The target is a helix-turn-helix domain-containing protein from Pseudomonadota, possibly just one domain of it.

Target sequence: MRPTTFECLLAHFAGTPMLPIEAVAKYLDIDKDTLISKIHRRKISFTYFRATDGQKGKKFVMVADLADHIDNCREKALEQMAKFPSFAATSEENNSKSE

The binder is an antibody Fv, starting as: VH: EVKLHQSGAELVNPGASVKISCKAPGYISIYDDIEWVKQRPGHGLEWIGEINLFNGETNYNEKFKDKATFTADTSSNTAYMQLSSLTSDDSAVYYCAKNDAKYWGQGTTVTVSS VL: DIELTQSPSSMYASLGERVTITCKASQDIYDLLNWFQQKPGKSPKTLIYHSDNLADGVPSRFSGSGSGQDYSLIISSLEFEDMGIYYCLQAVSLPSTFGGGTKLELK

Predicted structure:
Amino acid sequence: MRPTTFECLLAHFAGTPMLPIEAVAKYLDIDKDTLISKIHRRKISFTYFRATDGQKGKKFVMVADLADHIDNCREKALEQMAKFPSFAATSEENNSKSE
Amino acid sequence: EVKLHQSGAELVNPGASVKISCKAPGYISIYDDIEWVKQRPGHGLEWIGEINLFNGETNYNEKFKDKATFTADTSSNTAYMQLSSLTSDDSAVYYCAKNDAKYWGQGTTVTVSS
Amino acid sequence: DIELTQSPSSMYASLGERVTITCKASQDIYDLLNWFQQKPGKSPKTLIYHSDNLADGVPSRFSGSGSGQDYSLIISSLEFEDMGIYYCLQAVSLPSTFGGGTKLELK
């Protein structure tokens, strides 16, 4: 049985059940401020919360919610692949930058 | 430094349509929205709407939904805005922007002849 | 739609002066307010992102503050190159909306 996305993320992040939003932004390769705006606009399926009661408190995301987001992204990519028999040859180009 | 490149200035007749392009650098992700902004002298900045370069989803400011139409060509990282039924009120500089207006194109001047 | 009210609409200031420009939102915007500078014939340039985060390459004399509905852009010591028009933008809900602008001129 291969591990779930959630189990892989927990292993990657040293078993921490929640992440600072900066770490999530870095992991997804998105500008942190853009990520926050997209969450508020409901363009991203996970949300953040503050562990303290201040409006300026540090923002966190549950690893389980990040895992669900990644699984949803994978499902949408598989839908695109089903439309083009040679799509598998191009998916690495979507992920890679030389360097 | 992200650079958005827009198509050149347009001089058009009233009642015509015009199509402005905005090319974004790099690869496309599910997060890549291109925003469109109108600026007339004395009227400040107005957000027209946005389009996702990856899936083509659009959001329009209700004020502009009968004026502007967005399309995208994912293969070329290019967003387009078509303005229809042009009047003198449509004479403006139009900008594309990305990441909640963090990055801006150079602007495209549209002049509707009188 | 969220309205942003900028004050003042224009102002004159001297070199070295501390300048404060305000932006008031019609509802809570959760620190998601951006500040831009525009010079004649140029595209807007981002100064401050999400209330108080200084954009890359922007001089440290610029700062932002505020929360809830009330936000400020501060120039600690005005320089010649700071002349232009300043706008705020809310990034919370669609449609995104801009303030009316503040024209900053040398006294």

The site spans L28 to I44, with Q55, K56, H69 and C73, and mixes helices and loops. Binder residues carry H: or L: for the heavy or light chain, target residues have no prefix, and each chain is numbered sequentially. All structures and outcomes here are computed, not measured in a lab. Each mutant is made from and compared with the incumbent, the best design so far.

## Positions H:99 and H:100

Problem: What should we expect from N to S at position H:99 with D to N at position H:100?

Solution: Likely improved binding, making this the incumbent. In CDR-H3, H:N100 gives up the aspartate's salt bridge to R41 and hydrogen bond to S37, while H:99 stays peripheral. Elsewhere, H:K102 gains packing on D33 and the L:S93 backbone bonds to R41. These gains may outweigh the losses, but neither change is isolated.

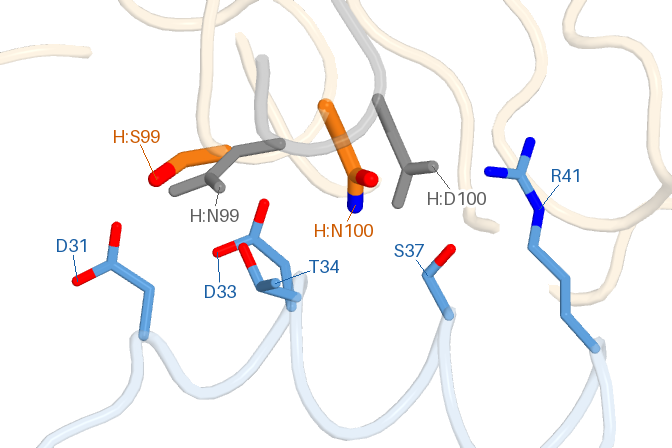
N to S at H:99 and D to N at H:100 with D31, D33, T34, S37 and R41; old side chains are gray, new ones orange and target residues blue. Throughout, dashed lines are the polar contacts of just the one model drawn; some don't hold up in repeat predictions, and the text doesn't count them.

## Positions H:31, H:102 and L:96

Problem: Do Y to S at position H:31, K to R at position H:102 and S to V at position L:96 together outperform the incumbent?

Solution: No, predicted binding is far worse, and the mutant cannot be placed reliably. H:Y31 lay against L28, I30, K38 and I44, H:K102 paired with D31 and D33, and L:S96 hydrogen-bonded to R41. Any of the changes could be responsible.

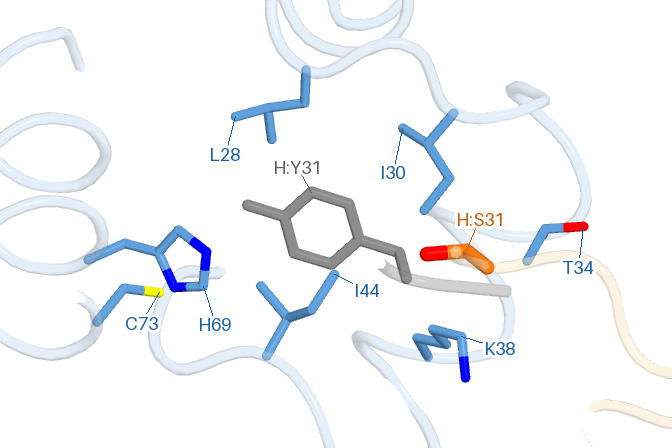
Y to S at H:31 with L28, I30, K38, I44 and H69.

## Position L:31

Problem: Should we prioritize D to H at position L:31?

Solution: No, predicted binding falls sharply, leaving no dependable pose. This CDR-L1 aspartate formed a salt bridge with K56. Histidine carries no negative charge, so that pairing probably matters.

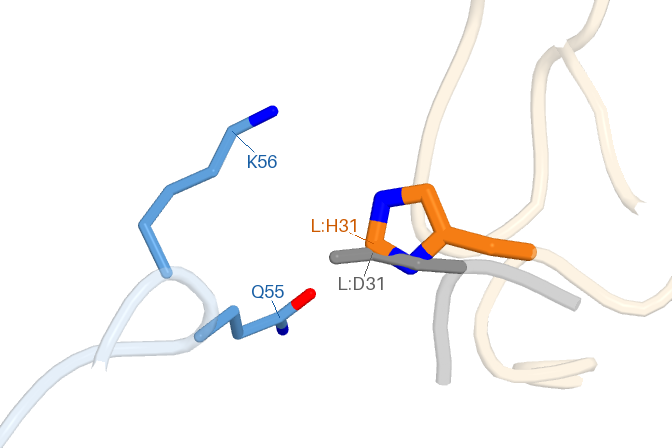
D to H at L:31 with Q55 and K56.

## Positions L:91 and L:93

Problem: Does A to S at position L:91 with S to Y at position L:93 raise, lower or preserve binding?

Solution: It lowers it, the prediction says. In CDR-L3, L:91 keeps its backbone bonds to S37 and R41, but L:Y93 loses its own to R41, and H:K102 leaves D33. A bulky ring may disturb the loop, though the changes cannot be separated.

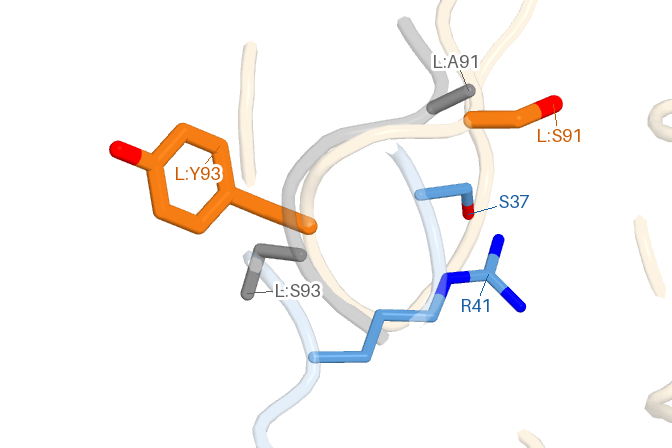
A to S at L:91 and S to Y at L:93 with S37 and R41.

## Positions H:50 and L:94

Problem: Does E to N at position H:50 with L to N at position L:94 help or harm?

Solution: It is expected to harm. H:50, in CDR-H2, loses its salt bridge to K43, as does H:D33, although H:N59 gains a hydrogen bond there. L:N94 no longer rests on R41 as leucine did, and the L:S93 backbone bond goes too. Looser contact around R41 may explain the drop.

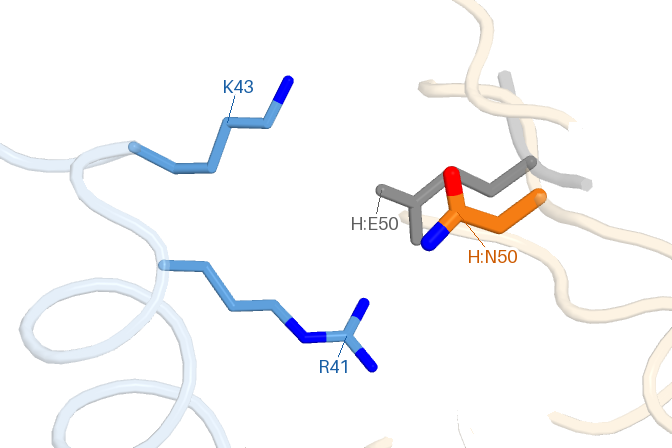
E to N at H:50 with R41 and K43.

## Position H:100

Problem: How should N to T at position H:100 fare?

Solution: Binding is likely impaired. Threonine adds a hydrogen bond to T34 where asparagine only grazed the target. But H:Y31 loses its backbone bond to K38, and packing on D33 and S37 thins. The branched side chain may unsettle its surroundings.

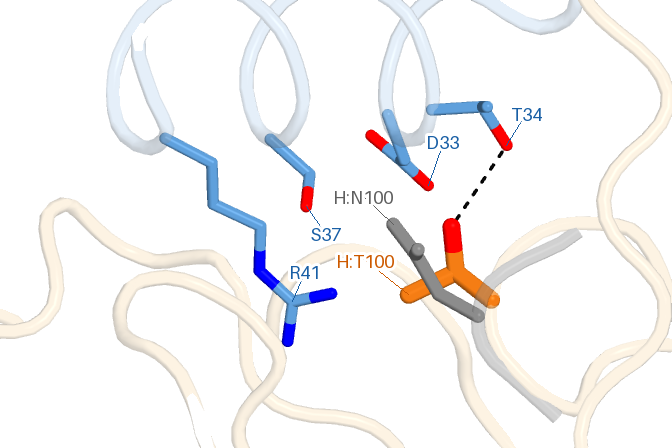
N to T at H:100 with D33, T34, S37 and R41.

## Positions H:99 and L:90

Problem: Does S to D at position H:99 with Q to F at position L:90 beat the incumbent?

Solution: No, it is predicted to do far worse and finds no convincing pose. Both original residues hardly met the target, so lost contacts explain little. Repulsion from D31 and D33, or crowding by phenylalanine, is possible.

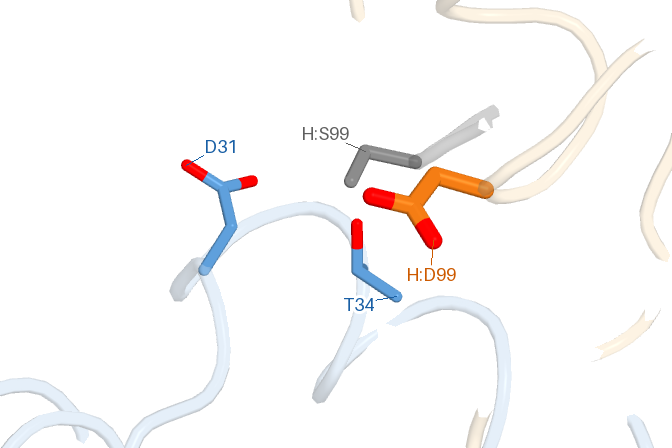
S to D at H:99 with D31 and T34.

## Position L:92

Problem: Is V to A at position L:92 worth making?

Solution: Yes, predicted binding rises, and this becomes the incumbent. Valine pressed against H40, whereas alanine only brushes H40 and R41. The contacts do not explain the gain; perhaps a branched hydrophobic residue fits awkwardly here.

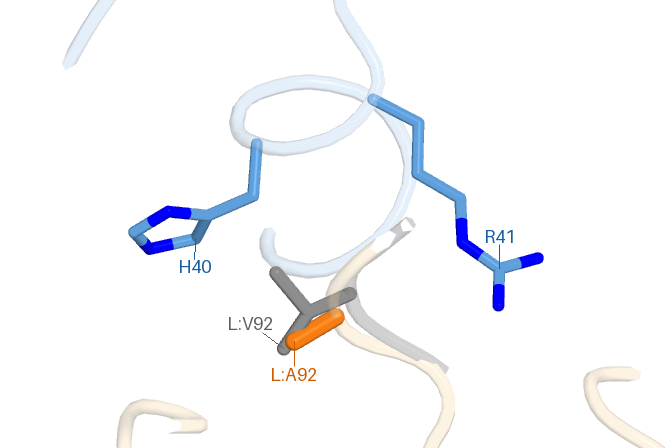
V to A at L:92 with H40 and R41.

## Positions H:31 and L:32

Problem: What does Y to R at position H:31 with L to W at position L:32 do to binding?

Solution: It lowers predicted binding greatly, and the pose becomes uncertain. Arginine brings positive charge toward K38, while tryptophan may be too large where leucine fitted against I36, S37 and H40. Either could be the cause.

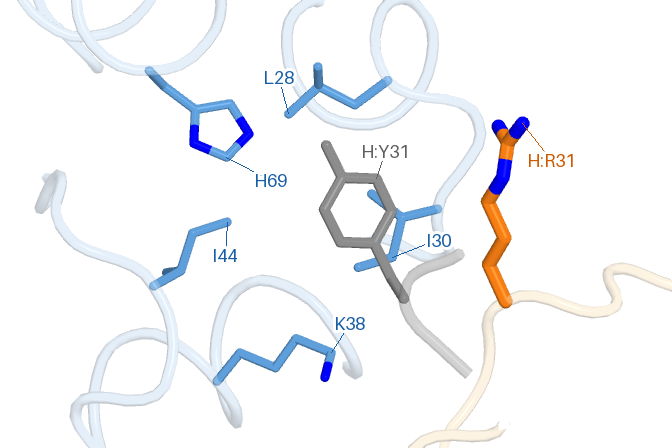
Y to R at H:31, laid onto the earlier design's pose, with L28, I30, K38, I44 and H69.

## Positions H:31, L:31 and L:32

Problem: Do Y to F at position H:31, D to W at position L:31 and L to I at position L:32 help or harm?

Solution: Together they are predicted to harm greatly. H:F31 lacks the hydroxyl that bonded to H69 and packs only on L28. L:W31 loses the K56 salt bridge, though L:D52 gains one, and CDR-L3 backbone bonds to R41 disappear. L:I32 keeps leucine's contacts, so the other changes are likelier causes.

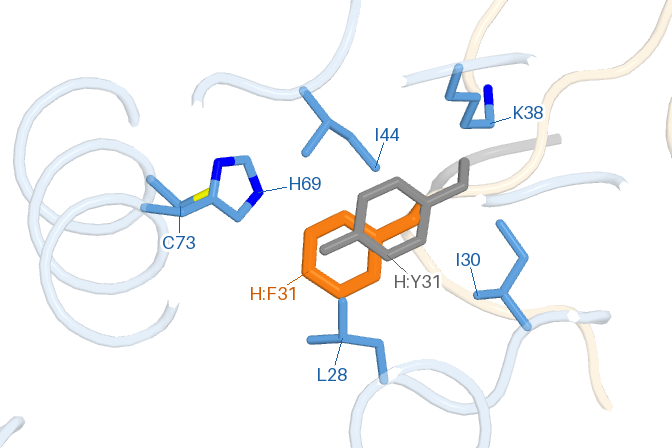
Y to F at H:31 with L28, I30, K38, I44 and H69.

## Position H:31

Problem: What outcome do we expect from Y to D at position H:31?

Solution: Binding is likely much impaired. Aspartate still touches I30 and K38, but loses L28, I44 and H69, along with the backbone bond to K38. This lone change suggests that the largely hydrophobic patch needs tyrosine's ring and reach.

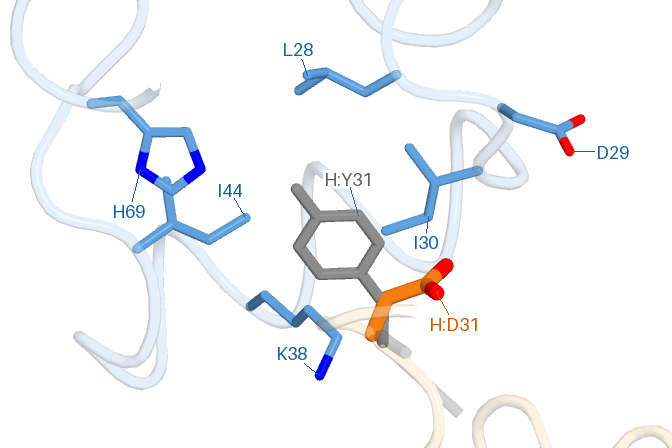
Y to D at H:31 with L28, I30, K38, I44 and H69.

## Position L:93

Problem: Does S to A at position L:93 outperform the incumbent?

Solution: No, predicted binding is on par, so the incumbent stays. The bond to R41 comes from the backbone and survives, suggesting that serine's hydroxyl is dispensable.

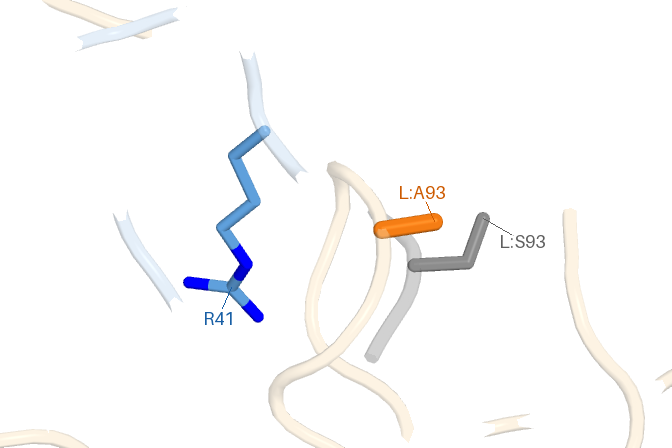
S to A at L:93 with R41.

## Positions H:31, L:31 and L:93

Problem: Should we pursue Y to R at position H:31, D to I at position L:31 and S to N at position L:93 together?

Solution: No, predicted binding drops steeply, with no trustworthy pose. Losing both the tyrosine and the acid facing K56 probably suffices, leaving asparagine's effect unknown.

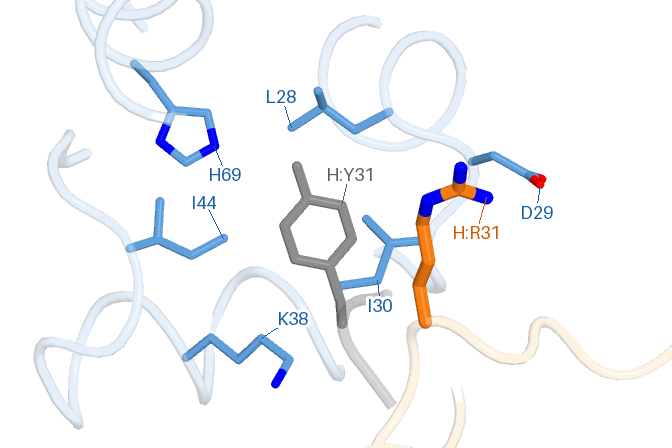
Y to R at H:31 with L28, I30, K38, I44 and H69.

## Positions H:50 and L:96

Problem: Does E to I at position H:50 with S to G at position L:96 raise, lower or preserve binding?

Solution: It roughly preserves predicted binding, and the incumbent stays. The salt bridges to K43 and the L:96 hydrogen bond to R41 go, while H:N59 bonds to K43 and H:I30 packs on C73. The glutamate thus seems replaceable, which casts suspicion on L:N94 in the earlier H:N50 mutant.

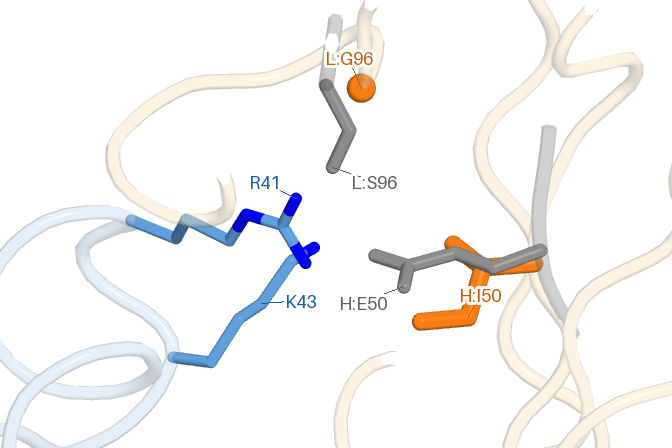
E to I at H:50 and S to G at L:96 with R41 and K43.

## Positions L:92 and L:94

Problem: Does A to L at position L:92 with L to P at position L:94 help or harm?

Solution: The prediction is severe harm, with no credible pose. Leucine puts a branched hydrophobic group back beside H40, while proline replaces the side chain lying on R41 and constrains the backbone. Either might distort CDR-L3.

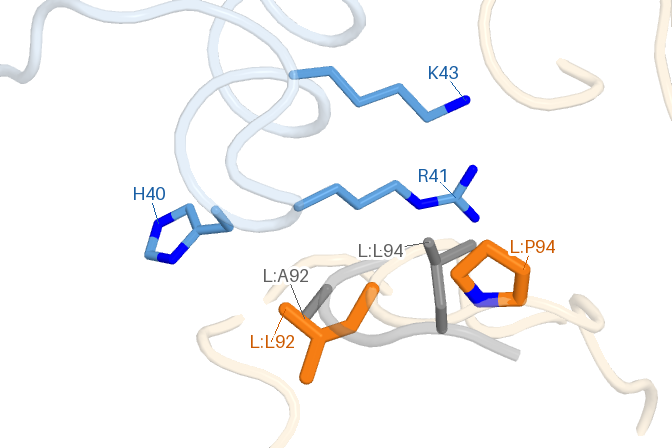
A to L at L:92 and L to P at L:94 with H40, R41 and K43.

## Positions L:30, L:92 and L:93

Problem: How should Y to H at position L:30, A to Q at position L:92 and S to A at position L:93 fare together?

Solution: Binding is likely improved, and this becomes the incumbent. L:H30 packs on H40 as tyrosine did, and L:Q92 both packs on H40 and hydrogen-bonds to it. L:A93 keeps its backbone bond, H:N100 gains a hydrogen bond to R41, and L:Y49 leaves D33. Glutamine's flexible, polar side chain plausibly suits H40, but no mutant isolates it.

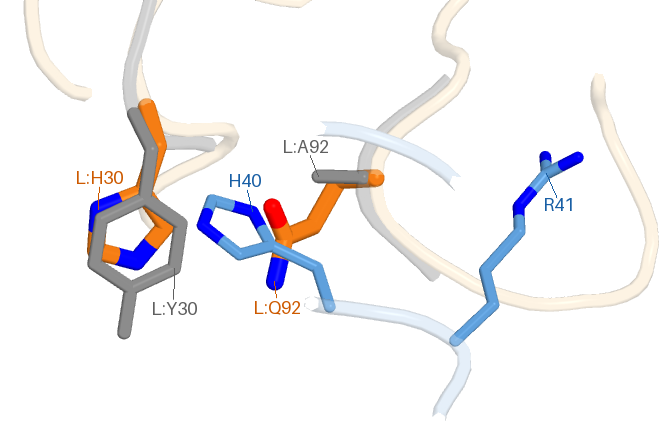
A to Q at L:92 and Y to H at L:30 with H40 and R41.

## What this target wants

The best design carries H:S99, H:N100, L:H30, L:Q92 and L:A93. It is predicted to bind far better than the start, with moderate confidence in the interface.

Final design: VH: EVKLHQSGAELVNPGASVKISCKAPGYISIYDDIEWVKQRPGHGLEWIGEINLFNGETNYNEKFKDKATFTADTSSNTAYMQLSSLTSDDSAVYYCAKSNAKYWGQGTTVTVSS VL: DIELTQSPSSMYASLGERVTITCKASQDIHDLLNWFQQKPGKSPKTLIYHSDNLADGVPSRFSGSGSGQDYSLIISSLEFEDMGIYYCLQAQALPSTFGGGTKLELK

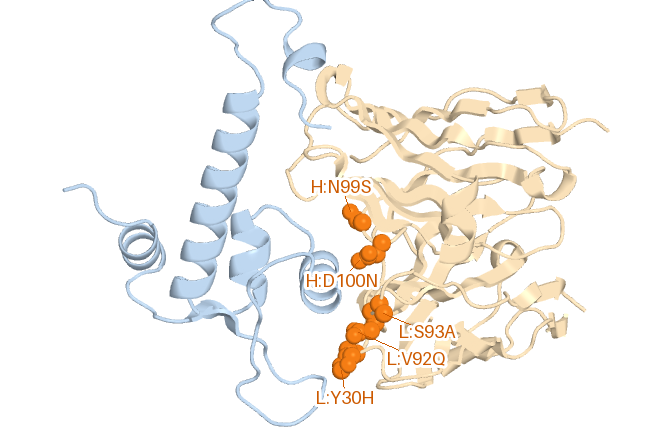
The whole final complex, with the target pale blue, the binder pale orange and side chains that differ from the start as orange spheres.

The predictions most clearly favor tyrosine at H:31, covering L28, I30, K38 and I44 and bonding to H69, and aspartate at L:31, facing K56. Every mutant replacing either is computed to bind far worse.

Around H40 and R41, they favor glutamine or alanine at L:92, a small residue at L:93, leucine at L:94 and asparagine at H:100, with the CDR-L3 backbone free to bond to R41. L:L32 supplies packing, while H:K102 pairs with D31 and D33, and H:D33 with K38 and K43, though none is tested alone. H:50 appears more tolerant.

They disfavor valine at L:92 and threonine at H:100. On weaker evidence from combined changes, they also disfavor an acid at H:99, proline at L:94, and large aromatics at L:32, L:90 or L:93.